The surface this binder covers is a mostly helical face of a phage protein, where exposed hydrophobic side chains lie beside a few polar and charged ones. The binder is a nanobody, a single antibody domain with the binding loops CDR1, CDR2 and CDR3.

The target sequence is: MLDLTAINANLYQIKMADGETLTLKRPTQALFESIIKIGELSKNSTDSKVMEQVMEIFCRILNRNTSNKSFTLGELQDDYDFTVALMVIGDYMKYYADEITAKVNFQVAQ

The starting nanobody is: QVQLVESGGGLVQAEGSLRLSCLVSGDVYSNGFIGWYRQAPGKQREFVARIIFNVIINYADSVRGRFTISKDNSKKTLYLQMGSLQPEDTAVYYCRLLQNRPYWGQGTQVTVSS

Computed backbone of the complex, before any changes:
């Protein structure tokens, strides 16, 4: 029997700057596609626009939490710089790497 | 303070190969948005290749299939393997890191003779 509740096992965890630990669910397809598309956006956009999009992705990732917490872009822009967002996005993607890496490598292999 | 130092440029005949290196040093907290740009004489600087979030690799259409970007985080080095070089690839090649702001290297000259 296929048991879809098993997809919630071994979820990513991050310890926030305040010491609180968040558990983050796998990226949705829409979130995954937004992460992939950052590369295309950055070809033709200002650094400021790219940084804003990265902060939006960071916000969406943190809102994958299982703690019923809601983060806003404005709050994260006030509390975290772009470098922190890059670190978190990179580590989150590495943890779930097979899905993200396979899609990126498929595009490159063409 | 971040320093980027490119190396590996030079003169090569058409259809030849070169490997560029970019050594990254200083106050680097993330290299999850790092890549290569180039500027030919009389032209604007253009994107060549980048690695985003350590997993997403993008290439300019003009170099896809001929160039390969990679990095070795233990050596703090970004690479660009350039194959099937053409005279149109002649340019100064720059390494770029986007962290708290953009950082640029001083560039390395690549000249492809016909």
């Amino acid at each position: 029997m296929l048991d879809l509740t098993a997809i919630n096992a071994n979820l990513y965890q991050i310890k926030m700057a305040d010491g609180e630990t968040l558990t983050l669910k796998r990226p949705t397809q829409a979130l995954f596609e937004s992460i992939i598309k950052i590369g295309e956006l950055s070809k033709n956009s200002t650094d400021s626009k790219v940084m804003e999009q990265v902060m939006e992705i960071f916000c969406r990732i943190l809102n994958r939490n299982t703690s019923n917490k809601s983060f806003t872009l404005g709050e994260l822009q006030d509390d975290y710089d772009f470098t922190v967002a890059l670190m978190v996005i990179g580590d989150y993607m590495k943890y779930y790497a097979d899905e993200i890496t396979a899609k990126v490598n498929f595009q490159v292999a063409q | 303070q971040v320093q980027l130092v490119e190396s590996g440029g030079g003169l090569v005949q058409a259809e030849g190969s070169l490997r560029l290196s970019c050594l990254v040093s200083g106050d680097v907290y993330s290299n999850g948005f790092i890549g290569w740009y180039r500027q030919a004489p009389g032209k604007q600087r253009e994107f060549v290749a980048r690695i985003i979030f350590n997993v997403i690799i993008n290439y300019a259409d003009s170099v896809r299939g001929r160039f390969t970007i990679s990095k070795d985080n233990s050596k703090k080095t970004l690479y660009l393997q350039m194959g099937s070089l053409q005279p149109e690839d002649t340019a100064v090649y720059y390494c770029r890191l986007l962290q708290n702001r953009p950082y640029w290297g001083q560039g390395t000259q690549v000249t492809v003779s016909s």

All structures and effects on binding here come from computation, not experiment. Numbering runs sequentially along each chain rather than following an antibody scheme. Each round edits the reference, the best design so far, which at first is the starting nanobody.

Round 1 changes Tyr29 to Phe and Phe33 to Val in CDR1. Tyr29 rests on target Thr83, and Phe33 on target Ser42, Val50 and Leu86. The pair is predicted to impair binding. No reliable pose emerges; valine may be too short to replace the ring, but either edit could be responsible.

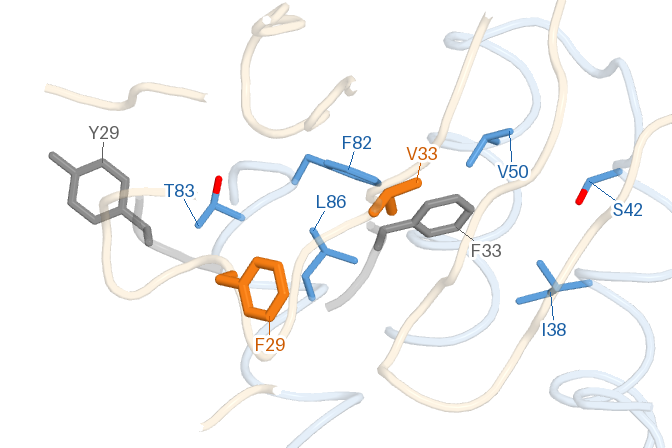
Phe33 to Val and Tyr29 to Phe near target Val50, Thr83 and Leu86, with old side chains gray, new ones orange and target residues blue. The close-ups each come from a single predicted structure, whose polar contacts are dashed; the text goes by what most predictions agree on, which may be fewer bonds.

Round 2 changes Arg96 to Tyr in CDR3, where the arginine forms a salt bridge with target Asp47. The edit appears inconsequential for predicted binding, so the reference stands. Tyrosine hydrogen bonds to the same aspartate, suggesting that a neutral donor can serve here.

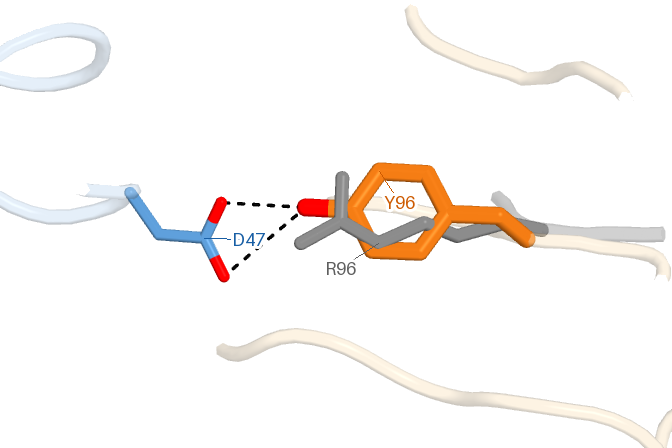
Arg96 to Tyr beside target Asp47.

Round 3 changes Pro102 to His, at a CDR3 position that only grazes target Asp47. The model says this weakens the interface. The complex has no dependable pose, and so slight a contact does not explain why; perhaps proline's rigidity shapes the loop.

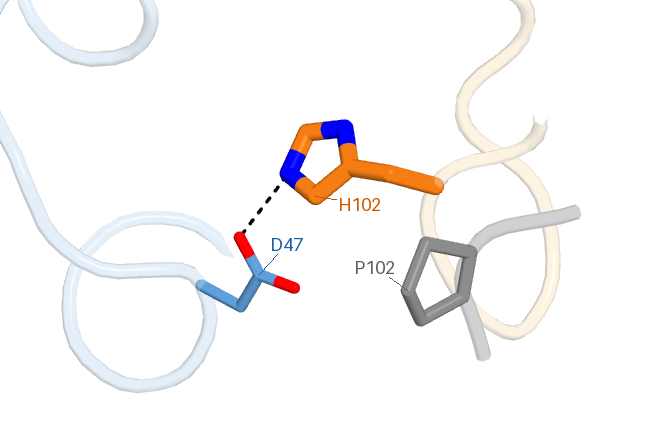
Pro102 to His near target Asp47.

Round 4 changes Ile52 to Trp in CDR2, where the isoleucine lies against target Ile38. We'd expect this variant to bind more weakly than the reference. Its placement is uncertain, plausibly because the large indole overfills a space suited to isoleucine.

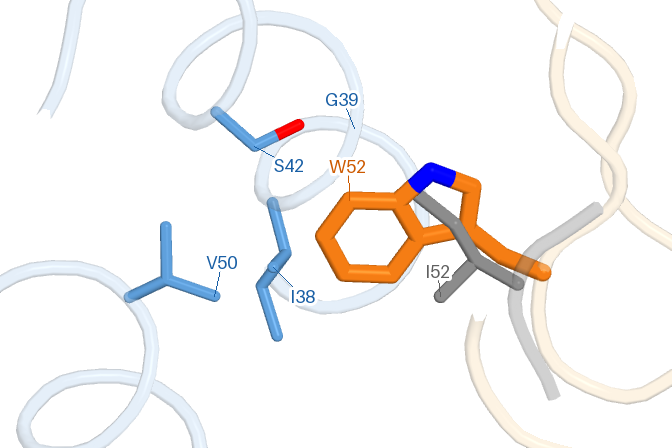
Ile52 to Trp among target Ile38, Gly39, Ser42 and Val50.

Round 5 changes Phe33 to Gly, Leu98 to Ile, Gln99 to Pro and Pro102 to Phe. Phe33 meets target Ser42, Val50 and Leu86, and Leu98 meets target Met51 and Phe82. Gln99 touches target Thr83, while Pro102 skims target Asp47. Predicted binding suffers badly, and no pose can be trusted. Removing a ring while moving a proline probably disturbs both packing and loop shape.

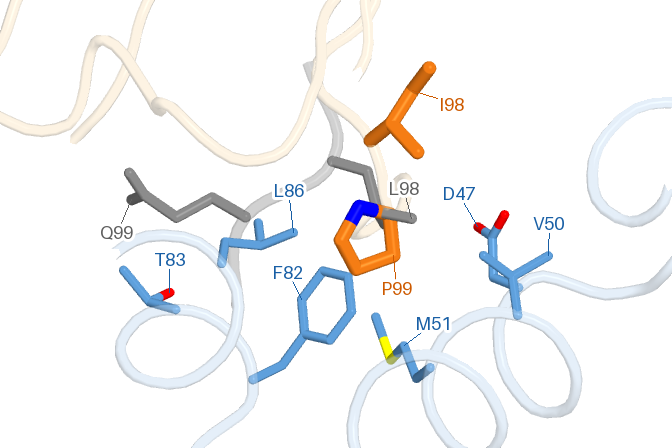
Gln99 to Pro and Leu98 to Ile, laid onto the earlier design's pose, near target Met51, Phe82 and Thr83.

Round 6 changes Gln99 to Ile alone, replacing the side chain that touches target Thr83. The edit looks neutral in the prediction and is not kept. Isoleucine reaches target Leu86, but binder Leu98 loses target Phe82, so gain and loss may cancel.

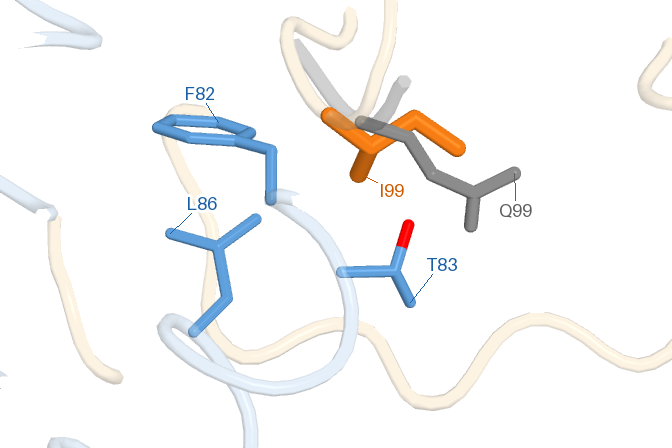
Gln99 to Ile near target Phe82, Thr83 and Leu86.

Round 7 changes Phe33 to Asn, Arg50 to Gln, Ile56 to Gly and Tyr59 to Asp. Phe33 and Arg50 both contact target Ser42, the arginine with a hydrogen bond, and Phe33 also covers target Val50 and Leu86. Ile56 lies on target Ile35 and Ile36, and Tyr59 makes a backbone hydrogen bond with target Lys43. The modelled interface weakens sharply. No credible pose remains, possibly because so much hydrophobic surface goes at once.

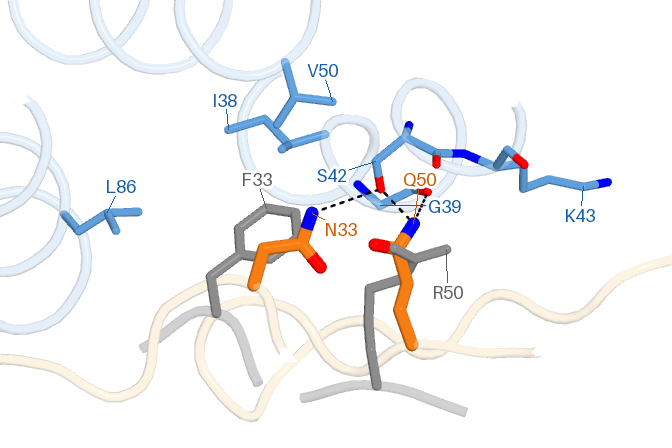
Arg50 to Gln and Phe33 to Asn near target Ser42, Val50 and Leu86.

Round 8 changes Tyr29 to Leu, Val55 to Leu, Asn58 to Tyr and Leu98 to Ser. In the same order, the old residues touch the target at Thr83, at Met93, at Gly39, and at Met51 and Phe82. We'd expect far weaker binding than the reference's. The pose is unresolved; serine may leave a hydrophobic patch bare, or tyrosine may crowd the helix.

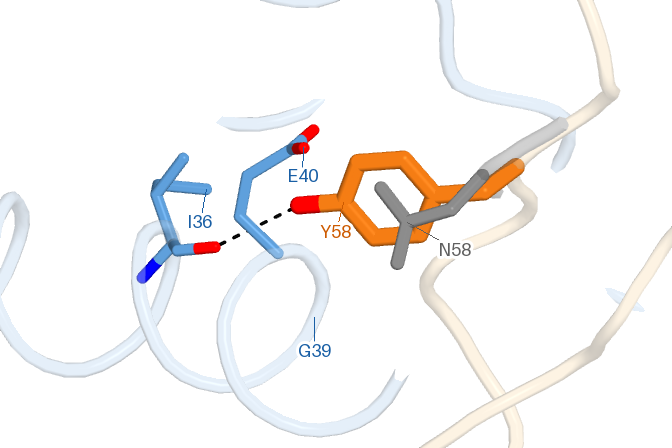
Asn58 to Tyr near target Ile36, Gly39 and Glu40.

Round 9 changes Arg50 to Tyr in CDR2, where the arginine leans on target Ser42 and hydrogen bonds to it. Predicted binding hardly moves, and arginine stays. Tyrosine keeps a bond to Ser42, lies against target Gly39 and bonds to its backbone. Reach and hydrogen bonding seem to matter more here than positive charge.

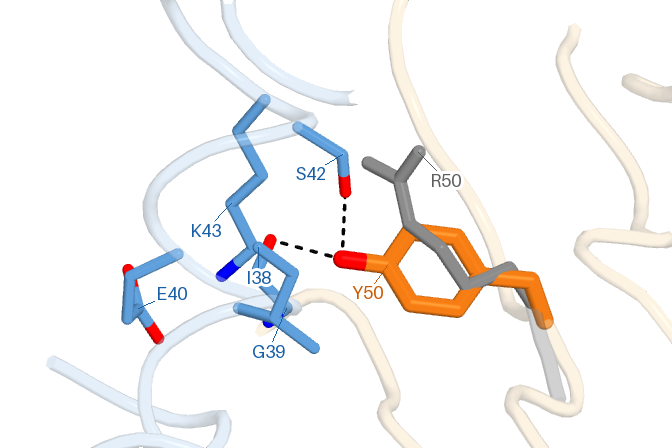
Arg50 to Tyr beside target Gly39 and Ser42.

Round 10 changes Asn58 to Thr and Gln99 to Leu, residues that touch target Gly39 and Thr83 respectively. The pair appears beneficial to computed binding and becomes the reference. Thr58 settles against target Lys43, while Leu99 brushes target Met51, Phe82, Thr83 and Leu86. Slightly better nonpolar packing may be the reason, though neither edit is tested alone.

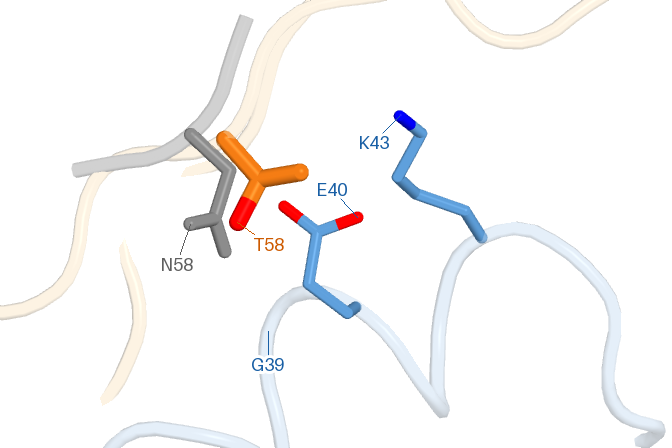
Asn58 to Thr near target Gly39, Glu40 and Lys43.

Round 11 changes Phe33 to Ile and Phe53 to Gln. In the new reference both rings contact target Ile38, Val54 and Leu86; Phe33 also reaches target Val50, and Phe53 target Ile35 and Ile89. The model says the interface is much weaker. It finds no convincing pose, as might follow from stripping the rings off a hydrophobic patch.

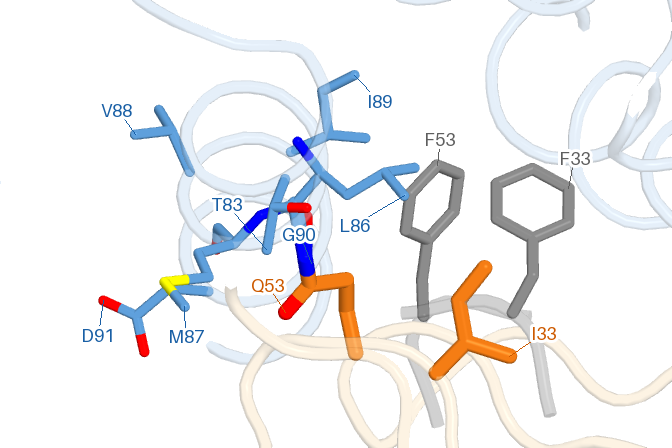
Phe53 to Gln and Phe33 to Ile, with target Leu86, Ile89 and Gly90.

Round 12 changes Ile52 to Phe, Phe53 to His, Asn54 to Asp and Ile56 to Phe. Ile52 meets target Ile38, Phe53 fills the patch just described, Asn54 has no stable partner, and Ile56 meets target Ile35. Expected binding falls far below the reference's. The pose is again uncertain; added bulk and a more polar ring could both upset CDR2 packing.

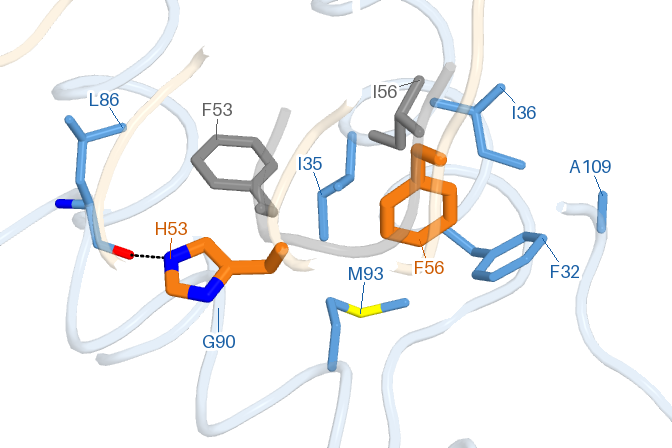
Phe53 to His and Ile56 to Phe near target Ile35, Ile36, Leu86 and Met93.

Round 13 changes Tyr29 to Ser, at a position with no lasting target contact in this reference. Predicted binding improves greatly, and the edit is carried forward. Serine hydrogen bonds to target Thr83, although binder Phe33 loses target Ile38 and Val54. A short polar side chain probably suits this edge better than an idle ring.

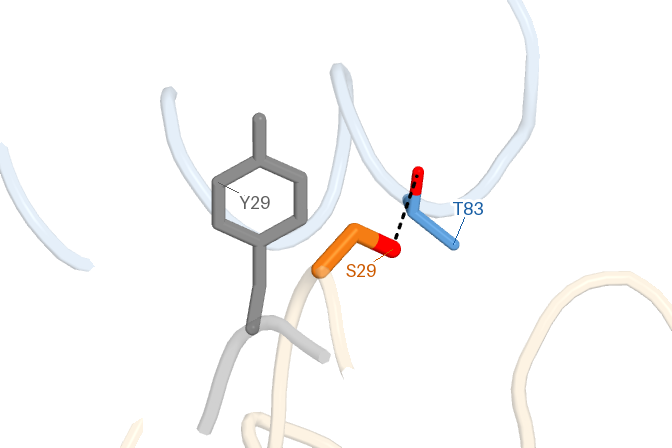
Tyr29 to Ser beside target Thr83, with the old binder laid onto the new pose.

Round 14 changes Ser29 to Glu, Asn31 to Tyr, Thr58 to Asn and Leu99 to Gln. Ser29 and Leu99 contact target Thr83, Thr58 touches target Gly39 and Lys43, and Asn31 has no regular partner. The set appears detrimental in the prediction. Glu29 keeps the hydrogen bond to Thr83 but approaches the negative target Asp81, while Asn58 and binder Asp61 lose target Lys43. Repulsion may contribute, as may undoing round 10.

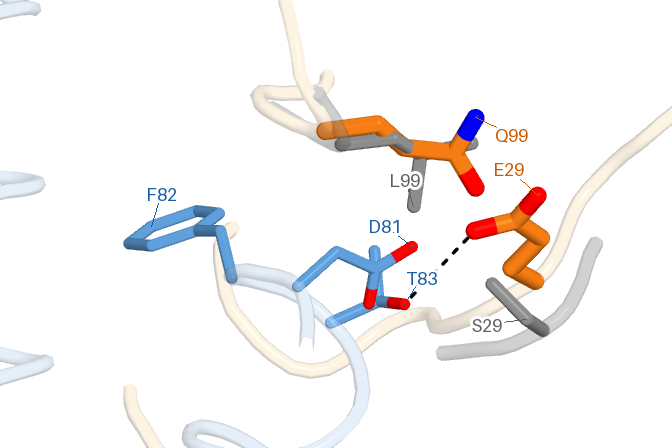
Ser29 to Glu and Leu99 to Gln near target Asp81, Phe82 and Thr83.

Round 15 changes Arg50 to Glu, Leu98 to Arg, Leu99 to Met and Asn100 to Leu. Arg50 bonds to target Ser42, Leu98 covers target Asp47, Met51 and Phe82, and Leu99 touches target Thr83. Asn100 bonds to target Asp81 and the Phe82 backbone. The modelled interface weakens greatly. Glu50 and Arg98 form salt bridges with target Lys43 and Asp47, but the pose shifts, binder Ile52 and Phe53 leave target Ile38, and Leu100 drops the hydrogen bonds. The new charge pairs apparently cannot repay those losses.

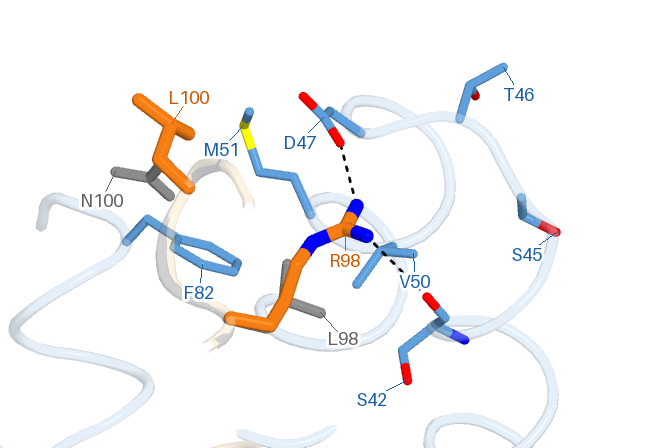
Leu98 to Arg and Asn100 to Leu near target Asp47, Met51 and Phe82, with the old binder laid onto the new pose.

Round 16 changes Ser30 to Asn, Gly32 to Leu, Phe53 to Trp and Asn54 to Asp. Ser30 skims target Thr83, Leu86 and Met87, and Gly32 skims Leu86. Phe53 covers target Ile35, Ile38, Val54, Leu86 and Ile89, while Asn54 has no stable partner. We'd expect stronger binding, and this variant becomes the reference. Asn30 and Leu32 meet target Met87, and Leu32 also rests on Leu86. Trp53 extends to target Gly90 and Met93 and bonds to the Leu86 backbone, while Asp54 stays unengaged. Fuller coverage of this helix likely helps, though no single edit can claim the gain.

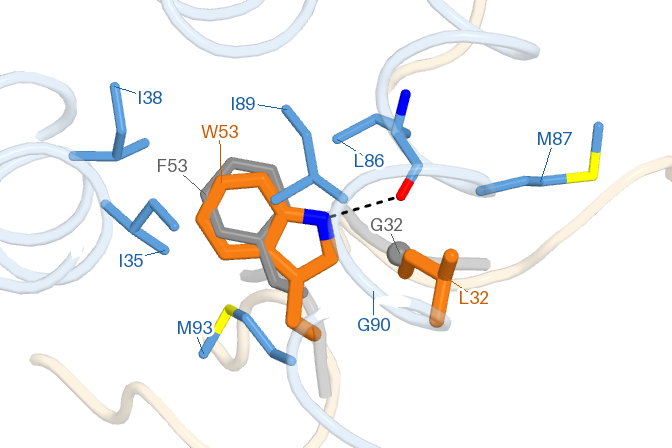
Phe53 to Trp and Gly32 to Leu against target Ile35, Leu86, Met87, Gly90 and Met93.

Round 17 changes Asn31 to Leu, at a CDR1 position without a consistent target contact. Predicted binding stays about level, so the reference is unchanged. Leucine finds no partner either, which probably explains the indifference.

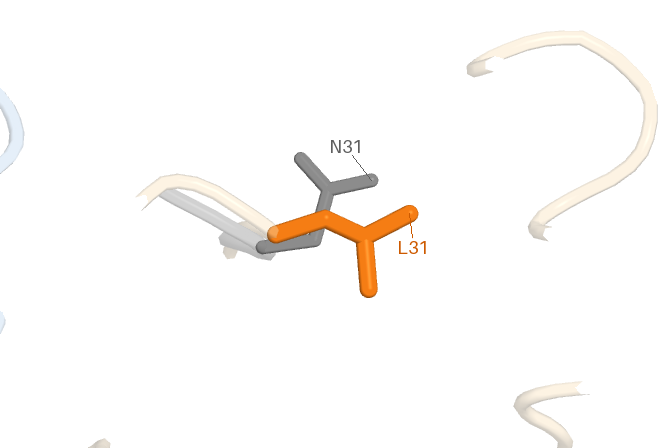
Asn31 to Leu, with no target residue close enough to draw.

Round 18 changes Arg50 to Leu, Val55 to Thr, Ile56 to Tyr and Ile57 to Phe. Arg50 bonds to target Ser42, and Ile56 lies on target Ile35 and Ile36. Val55 and Ile57 only graze target Met93 and Val108 respectively. The set looks severely detrimental to computed binding. Leu50 scarcely reaches Ser42, Tyr56 trades Ile35 for Met93, and Thr55 and Phe57 hold no contact. Losing the Ser42 hydrogen bonds is one plausible cause.

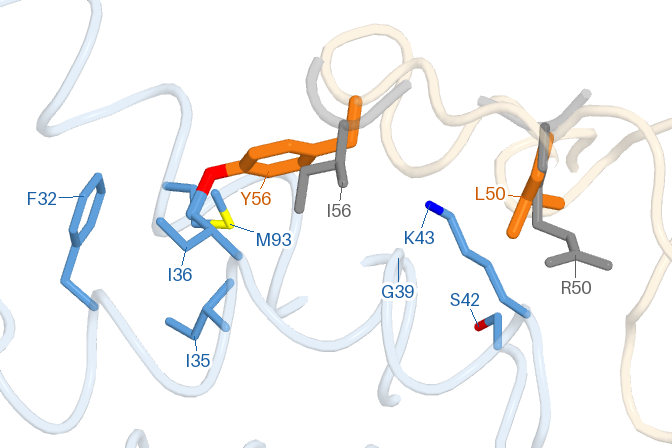
Ile56 to Tyr and Arg50 to Leu near target Ile35, Ile36, Ser42 and Met93.

Round 19 changes Thr58 to Arg, where the threonine sits against target Lys43. The model says this greatly weakens the interface. Arginine reaches target Glu40 and bonds to the target Ile36 backbone, while binder Arg50 and Asn100 lose their bonds to the backbones of target Ser42 and Phe82. The long, positive side chain may unsettle the fit beside Lys43.

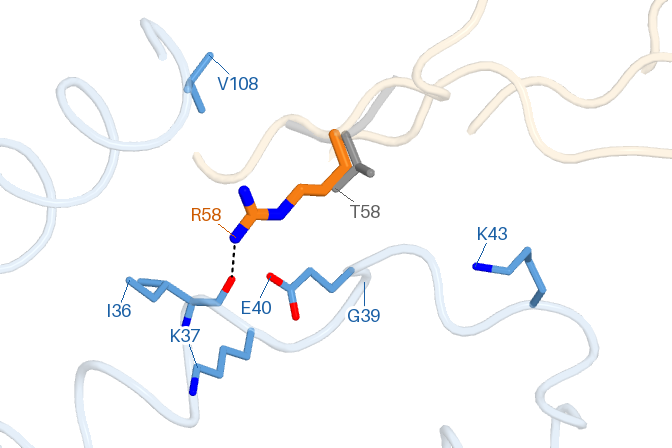
Thr58 to Arg near target Ile36, Glu40 and Lys43.

The best design overall comes from round 16, with a confidently modelled interface and far stronger predicted binding than the start. It carries Tyr29 to Ser, Ser30 to Asn, Gly32 to Leu, Phe53 to Trp, Asn54 to Asp, Asn58 to Thr and Gln99 to Leu.

Its sequence is: QVQLVESGGGLVQAEGSLRLSCLVSGDVSNNLFIGWYRQAPGKQREFVARIIWDVIITYADSVRGRFTISKDNSKKTLYLQMGSLQPEDTAVYYCRLLLNRPYWGQGTQVTVSS

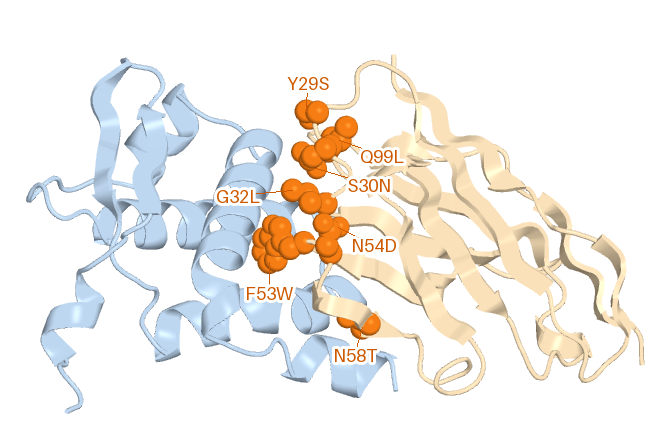
The whole final complex, with the target pale blue, the binder pale orange and side chains that differ from the start as orange spheres.

The predictions favor a binder that covers this target's hydrophobic helical face. Binder Phe33 and Trp53 supply large rings around target Leu86, while Leu32, Ile52, Ile56 and Leu98 supply aliphatic cover for target Met87, Ile38, Ile35 and Phe82 respectively. Much of this evidence comes from combined edits.

Around that core, the predictions favor long hydrogen bond donors, arginine or tyrosine, at binder positions 50 and 96, facing target Ser42 and Asp47. Binder Asn100 ties down target Asp81 and the Phe82 backbone. Compact side chains suit binder positions 29 and 58, with serine at 29 the clearest single gain, although its bond to target Thr83 is not a steady contact in the final model.

The predictions argue against shrinking binder Phe33, making position 53 polar, enlarging Ile52, putting arginine at 58 or replacing Pro102. More tentatively, they discourage negative charge near target Asp81 and salt bridges gained at the cost of hydrophobic packing.